Scientist: The target is small ribosomal subunit protein uS8: MPVTDPIADMFTRIRNATRVHAPAVEMPASKQKVAIAELLRNEGFITSFETKDLGTPDQKMRIVLRYGSKGEQVIQGIKRASRPGLRVYRSAKKVPRIYGGLGIAIVSTSRGLMTDRQARTSQTGGEVMGYVW

The starting minibinder is: GESYDELMAKVLEYLKKKYGLTDKQEAMLYFKYIQLMQKAEDNGEENDESYYKAVKEIIKEAEKLQ

Here is the predicted structure of the unmutated complex.
Amino acid sequence: MPVTDPIADMFTRIRNATRVHAPAVEMPASKQKVAIAELLRNEGFITSFETKDLGTPDQKMRIVLRYGSKGEQVIQGIKRASRPGLRVYRSAKKVPRIYGGLGIAIVSTSRGLMTDRQARTSQTGGEVMGYVW
Amino acid sequence: GESYDELMAKVLEYLKKKYGLTDKQEAMLYFKYIQLMQKAEDNGEENDESYYKAVKEIIKEAEKLQ
Repeated sequence: MPVTDPIADMFTRIRNATRVHAPAVEMPASKQKVAIAELLRNEGFITSFETKDLGTPDQKMRIVLRYGSKGEQVIQGIKRASRPGLRVYRSAKKVPRIYGGLGIAIVSTSRGLMTDRQARTSQTGGEVMGYVW
Repeated sequence: GESYDELMAKVLEYLKKKYGLTDKQEAMLYFKYIQLMQKAEDNGEENDESYYKAVKEIIKEAEKLQ
């Protein structure tokens, strides 16, 4: 059966893998999923990721999940935003701020995917697509 | 129509005015809402009933902050 929401599928795979302390999780690759993985890495939620066979129907990506030195989960949760997601108007003031250090909102903008903090700083409008904490 | 997230943002806008909440308190409550809805999704129960339960919990938390 085809995947109706590939981003929700990605989030579910990451969430499930983190809960069982898997070292990594694999999924079909896409430009949007790679952009999300880059964002997660830059924000410290994952260790790294790699892609394989990009440009082919079998393109894949593998995300190396991050855990603390005592095994604590770095990703506590990851949720697909309800649709339509919250809209960022004008100066990005309508995007809820995830309270410092606890998590992020992922915002889809005309300039690409960015965090809620990045959207506010650059005053870029967009739509919240998900949350990570 | 409006999504659950959009409706919750409106609820928080109202509560912020009613209880004089700061931007940080509003954000904290929205984060709590997201966590409540994640728990509902985990149980296959993300629907109107679970949303309204989350709204009630957020109102309780907002009242504690005033």

Colleague: All structures and effects on binding here are computed predictions, not measurements.

Scientist: The binder's D5, in helix 1, hydrogen bonds to the target's S82 and touches its L86. After D to V at position 5, does the binder bind more or less avidly?

Colleague: Far less avidly, the prediction suggests. No reliable binding arrangement emerges. Valine's side chain cannot hydrogen bond, so it probably loses an anchor on that target loop.

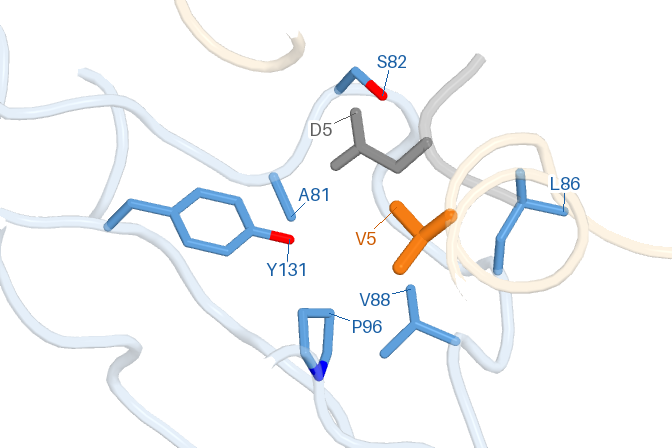
D to V at position 5 near target S82 and L86, with the old side chain gray, the new one orange and target residues blue. Throughout, dashed lines are the polar contacts of just the one model drawn; the text follows the consensus of the predictions, so the two can differ.

Scientist: The binder's K24 touches target Y99, and its D42 forms salt bridges with target R15 and R19. Do K to I at position 24 and D to L at position 42, with D to N at position 5 beside target S82, make the binder less effective?

Colleague: Yes, much less effective in the prediction, which cannot place it with confidence. Removing two acids facing a basic target may be responsible, but no mutation is isolated.

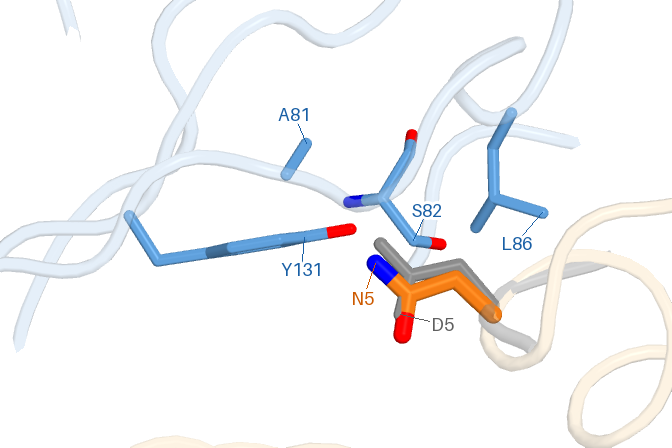
D to N at position 5, overlaid on the earlier pose near target S82 and L86.

Scientist: Binder Y30 touches target L86 and P96 and hydrogen bonds to Y131. Binder Q38 hydrogen bonds to target R15 and touches K79 and W133. Do Y to E at position 30, Q to G at position 38 and D to E at position 5 weaken or strengthen binding?

Colleague: They weaken predicted binding greatly. The binder shifts: its E30 pairs with target R90, its G38 makes little contact, and its S3 and E5 lose target S82. A charge probably suits the largely nonpolar patch around target P96 poorly, though all three mutations may contribute.

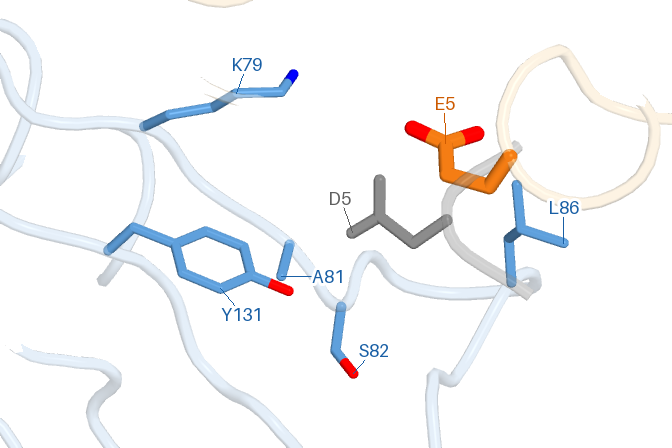
D to E at position 5, with target K79, S82 and L86.

Scientist: Binder I34, in helix 2, rests against target K79, Y131 and W133. Is I to W at position 34 likely to be harmful?

Colleague: Yes, it is predicted to be very harmful, with no dependable docking. Tryptophan is probably too bulky to fit against those two aromatic rings.

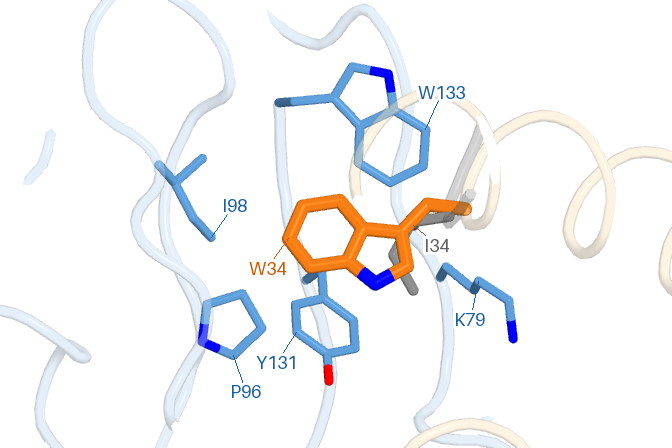
I to W at position 34, with target K79, Y131 and W133.

Scientist: Binder A9 only grazes target L86, while binder Q38 meets target R15, K79 and W133. Explain what A to Y at position 9 and Q to V at position 38 do.

Colleague: They enhance predicted binding, and this variant becomes the current lead. Y9 reaches target L86 and K94. V38 gives up the hydrogen bond to target R15 but stays against K79 and W133. Burying more nonpolar surface may explain the gain, though neither mutation can take the credit alone.

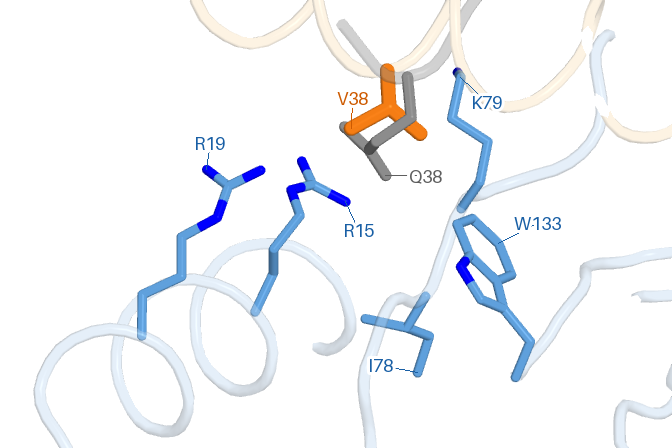
Q to V at position 38, with target R15, K79 and W133.

Scientist: Binder I34 still contacts target K79, Y131 and W133. After I to L at position 34, is binding more or less avid?

Colleague: Less avid, by the prediction, so isoleucine stays. L34 keeps the target's two rings but loses K79, and binder D5 loses its contacts with target L86 and Y131. Those losses may outweigh new contacts made by binder F31 and Q35.

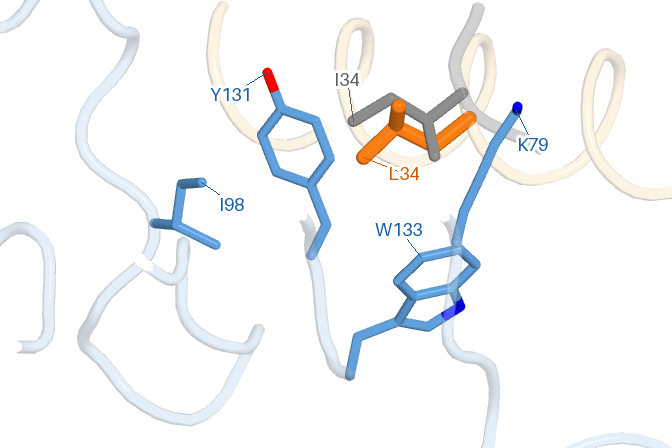
I to L at position 34, with target K79, Y131 and W133.

Scientist: Binder A27 skims target P96 and R97, binder F31 lies against target I98, Y99 and W133, and binder Q35 brushes that tryptophan. Do A to S at position 27, F to T at position 31 and Q to M at position 35 render the binder less effective?

Colleague: No, it is predicted to be more effective, and all three join the current lead. S27 hydrogen bonds to the target backbone at R97 and G100, T31 does so at Y99, and M35 settles against target W133. Binder E26, M28 and Y30 also gain contacts. Small hydroxyl side chains plausibly let helix 2 nestle against this loop while satisfying its backbone, though the mutations are only seen together here.

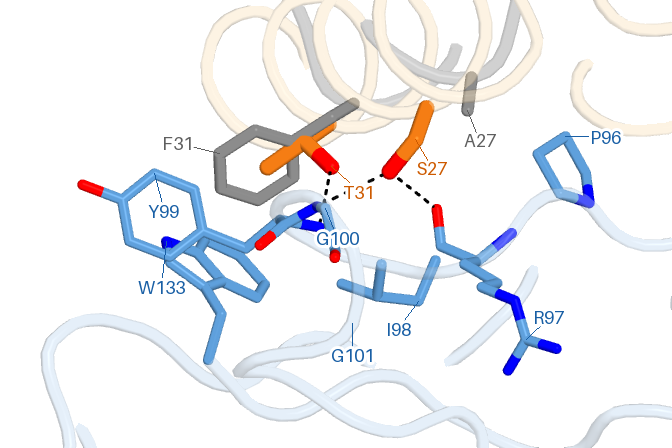
A to S at position 27 and F to T at position 31, with target R97, Y99 and G100.

Scientist: Binder S27 bonds to that loop, binder Y30 contacts target L86, P96, I98 and Y131, and binder E46 pairs with target K79. Are S to A at position 27, Y to Q at position 30 and E to D at position 46 likely to be harmful?

Colleague: Yes, severe harm is predicted, and the binder's placement becomes uncertain. Losing both the serine hydroxyl and the aromatic ring could undo its hold on the loop, and the shorter acid may reach the lysine less easily.

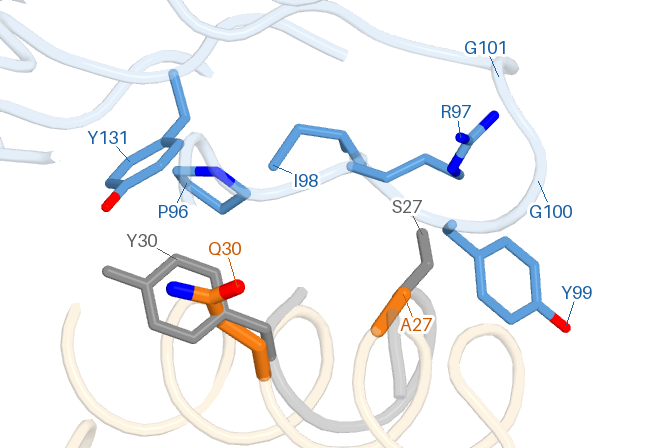
Y to Q at position 30 and S to A at position 27, with target P96, R97 and Y131.

Scientist: In the current lead, I34 again touches target K79, Y131 and W133. What does I to L at position 34 do here?

Colleague: It enhances predicted binding and is carried forward. L34 again keeps only the two rings, but now binder M37 gains contact with target K79, binder T31 with target W133, and binder D5 with target Y131. The same mutation hurt earlier, so its value seems to depend on its neighbors. Perhaps the smaller residue at position 31, one helical turn away, makes room.

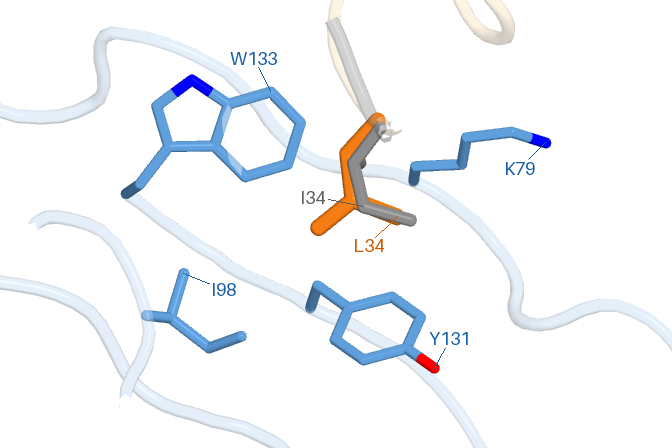
I to L at position 34, with target I98, Y131 and W133.

Scientist: Binder Y9 touches target L86, K94 and P96 and bonds to the K93 backbone. Binder Y30 spans target L86, P96, I98 and Y131. Do Y to W at position 9 and Y to P at position 30 weaken or strengthen binding?

Colleague: They weaken it sharply, as modelled. W9 touches target P96 and hydrogen bonds to Y131, while P30 retains only target P96. Proline lacks a backbone amide hydrogen and may distort helix 2, adding to the cost of losing both tyrosines.

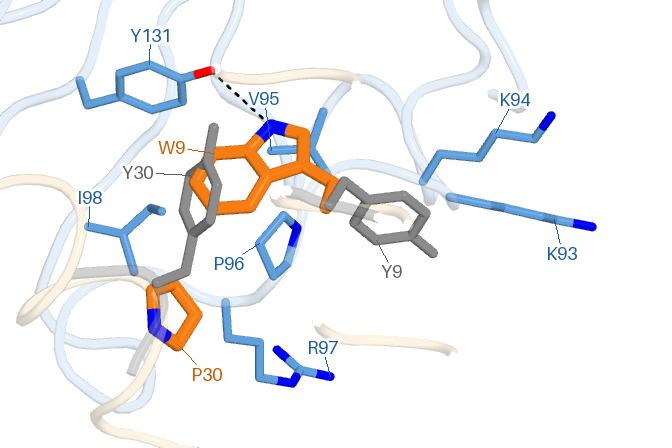
Y to W at position 9 and Y to P at position 30, with target K93, P96 and Y131.

Scientist: Binder E6 touches target L86, binder S27 bonds to the target backbone at R97, Y99 and G100, and binder V38 meets target R15, K79 and W133. After E to W at position 6, S to W at position 27 and V to D at position 38, is binding more or less avid?

Colleague: Far less avid, it is predicted, with no convincing complex. A tryptophan crowding the loop at position 27 is one plausible cause among the three.

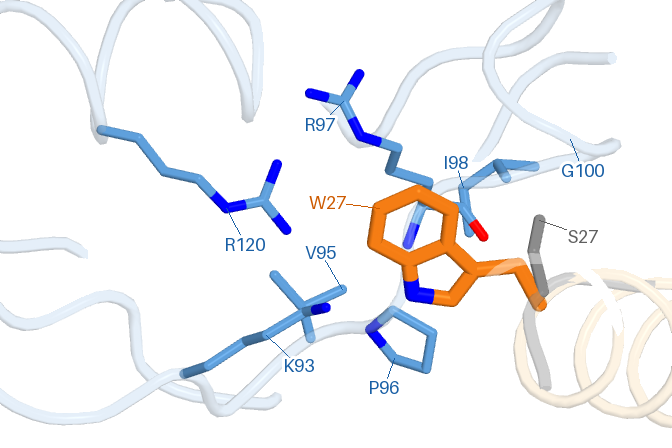
S to W at position 27, overlaid on the earlier pose near target P96, R97 and G100.

Scientist: Binder D5 hydrogen bonds to target S82 and Y131, and binder V38 sits against target R15, K79 and W133. Do D to E at position 5 and V to G at position 38 make the binder less effective?

Colleague: Yes, far less effective by the prediction. E5 still bonds to target S82 but no longer to Y131, G38 scarcely reaches target K79, and binder S3 loses target S82 and R83. The longer acid may displace the binder's N-terminal end, while glycine removes packing and may loosen the helix.

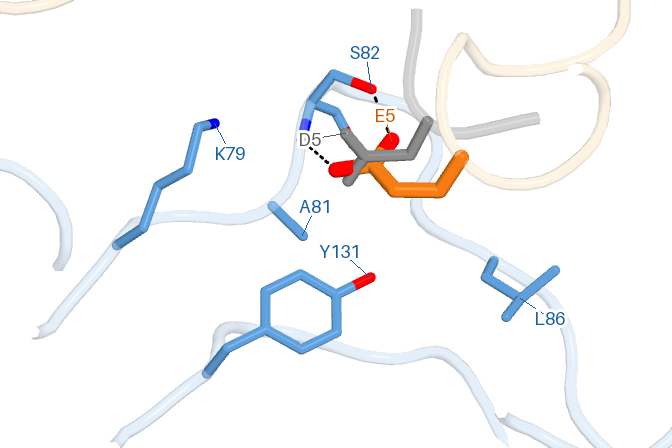
D to E at position 5, with target S82 and Y131.

Scientist: Binder Y30 hydrogen bonds to target Y131, and binder M35 and V38 both touch target W133. Do Y to F at position 30, M to Q at position 35 and V to H at position 38 weaken or strengthen binding?

Colleague: They greatly weaken computed binding. Q35 gains a hydrogen bond to target Y99, and H38 to target R15 and the I78 backbone, but F30 loses target L86 and the bond to Y131. The missing hydroxyl may matter more than the added bonds, although this variant cannot establish that.

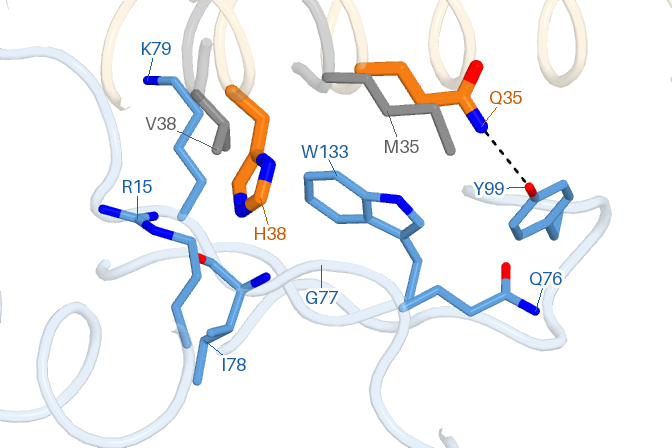
V to H at position 38 and M to Q at position 35, with target R15, I78, Y99 and W133.

Scientist: Binder M35 leans on target W133. Is M to D at position 35 likely to be harmful?

Colleague: No, it is predicted to be about neutral, and the current lead keeps methionine. D35 still touches target W133 and adds a hydrogen bond to it, perhaps offsetting the lost nonpolar surface.

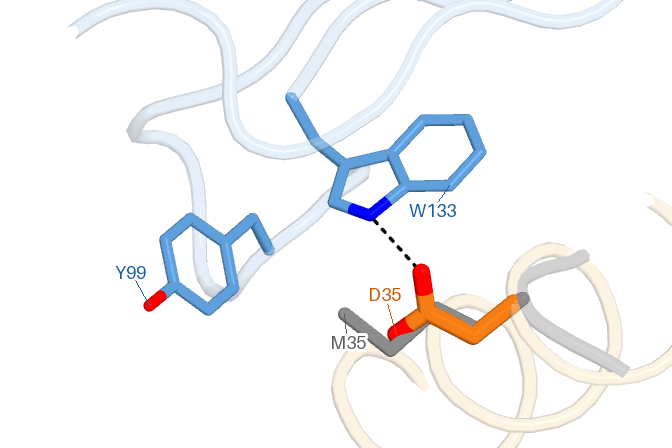
M to D at position 35, with target Y99 and W133.

Scientist: Binder Y30 and L34 share target Y131, and binder L34 and V38 share target W133. Explain what Y to F at position 30, L to M at position 34 and V to R at position 38 do.

Colleague: They badly impair predicted binding, leaving no trustworthy contacts to inspect. Arginine may be repelled by target R15 and K79, and phenylalanine again lacks the hydroxyl.

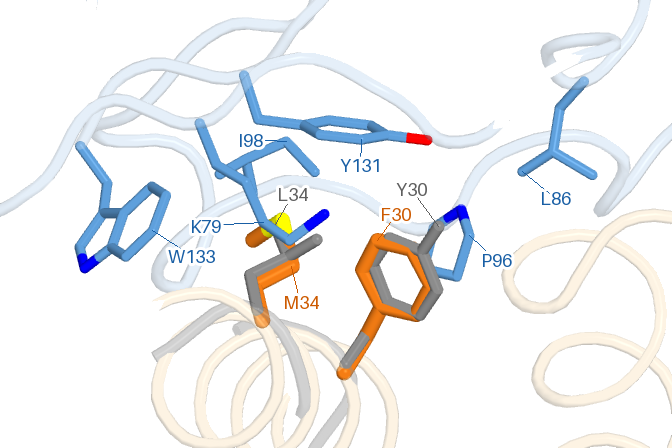
Y to F at position 30 and L to M at position 34, with target P96, Y131 and W133.

Scientist: Binder T31 bonds to the target's Y99 backbone, binder M37 touches target K79, and binder E41 forms salt bridges with target R15 and K79. After T to L at position 31, M to D at position 37 and E to Q at position 41, is binding more or less avid?

Colleague: Much less avid, as predicted. L31 touches only target W133, and Q41 hardly reaches target K79. D37 pairs with that lysine, but this apparently cannot replace the lost backbone bond and salt bridges.

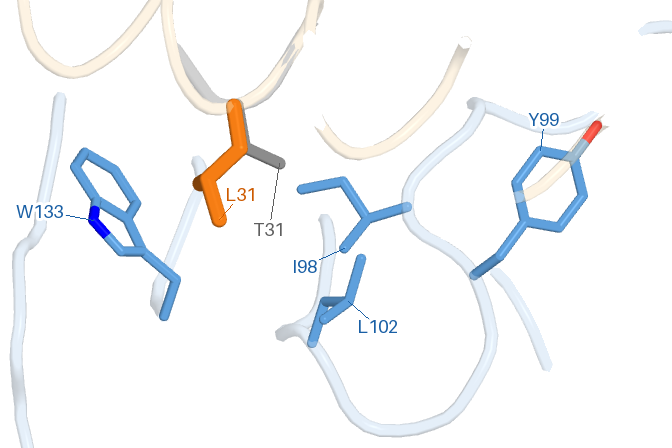
T to L at position 31, with target Y99 and W133.

Scientist: Binder S3 hydrogen bonds to target S82 and the P84 backbone, while binder M28 and M37 touch target Y99 and K79, respectively. Do S to E at position 3, M to Y at position 28 and M to Y at position 37 render the binder less effective?

Colleague: Yes, far less effective in the prediction, which finds no settled orientation. Glutamate cannot donate hydrogen bonds as serine does, and the tyrosines may crowd the interface, but the cause is unresolved.

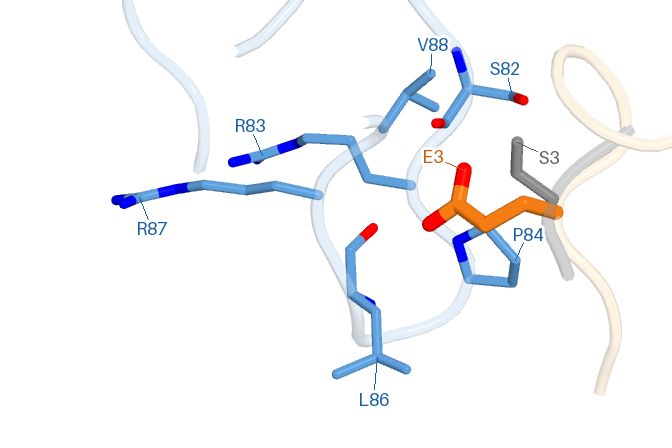
S to E at position 3, with target S82, R83 and P84.

Scientist: Binder S27 bonds to the target backbone at R97, Y99 and G100. Does S to A at position 27 weaken or strengthen binding?

Colleague: It weakens predicted binding. A27 still touches target R97 but makes none of those bonds, and binder E26 and M28 lose their loop contacts. Since only the hydroxyl is removed, it probably helps hold the helix against the loop.

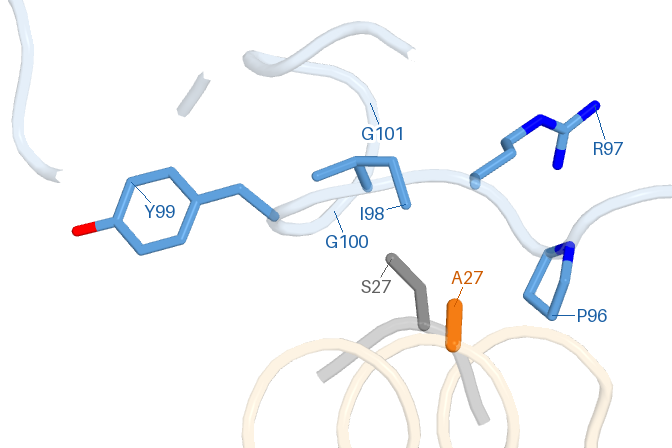
S to A at position 27, with target R97, Y99 and G100.

Scientist: Which design is best overall?

Colleague: The current lead, carrying Y9, S27, T31, L34, M35 and V38. It is predicted to bind far better than the start, with a confidently modelled interface: GESYDELMYKVLEYLKKKYGLTDKQESMLYTKYLMLMVKAEDNGEENDESYYKAVKEIIKEAEKLQ

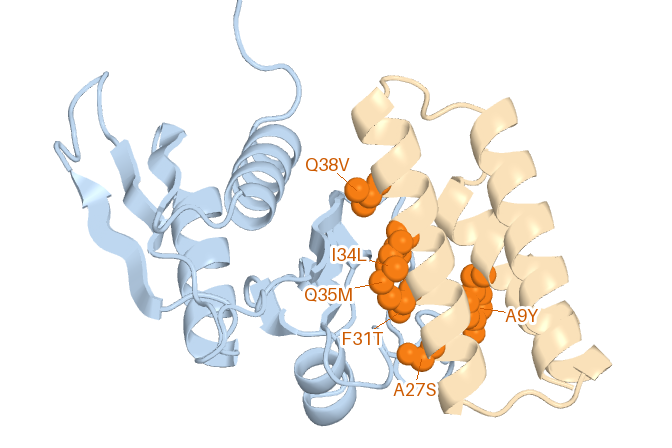
The final complex, with the target pale blue, the binder pale orange and side chains that differ from the start as orange spheres.

Scientist: What does this target want from a binder?

Colleague: The predictions favor short polar side chains against its loops: binder S3 and D5 at target S82, and binder S27 and T31 along the target backbone from R97 to G100. Between these, they favor binder tyrosines at positions 9 and 30 over target L86 and P96, and a medium aliphatic residue at position 34 against target Y131 and W133, leucine or isoleucine depending on its neighbors. The best design also has a compact valine at position 38 and acids at 41, 42 and 46 facing the target's basic R15, R19 and K79. Binder position 35 accepts methionine or aspartate.

Single mutations argue against valine at binder position 5, alanine at 27 and tryptophan at 34. Less certainly, because the mutations come in groups, the predictions also disfavor replacing binder Y30, adding bulk at 27, putting glycine, histidine or a charge at 38, and removing the acids that face the basic patch.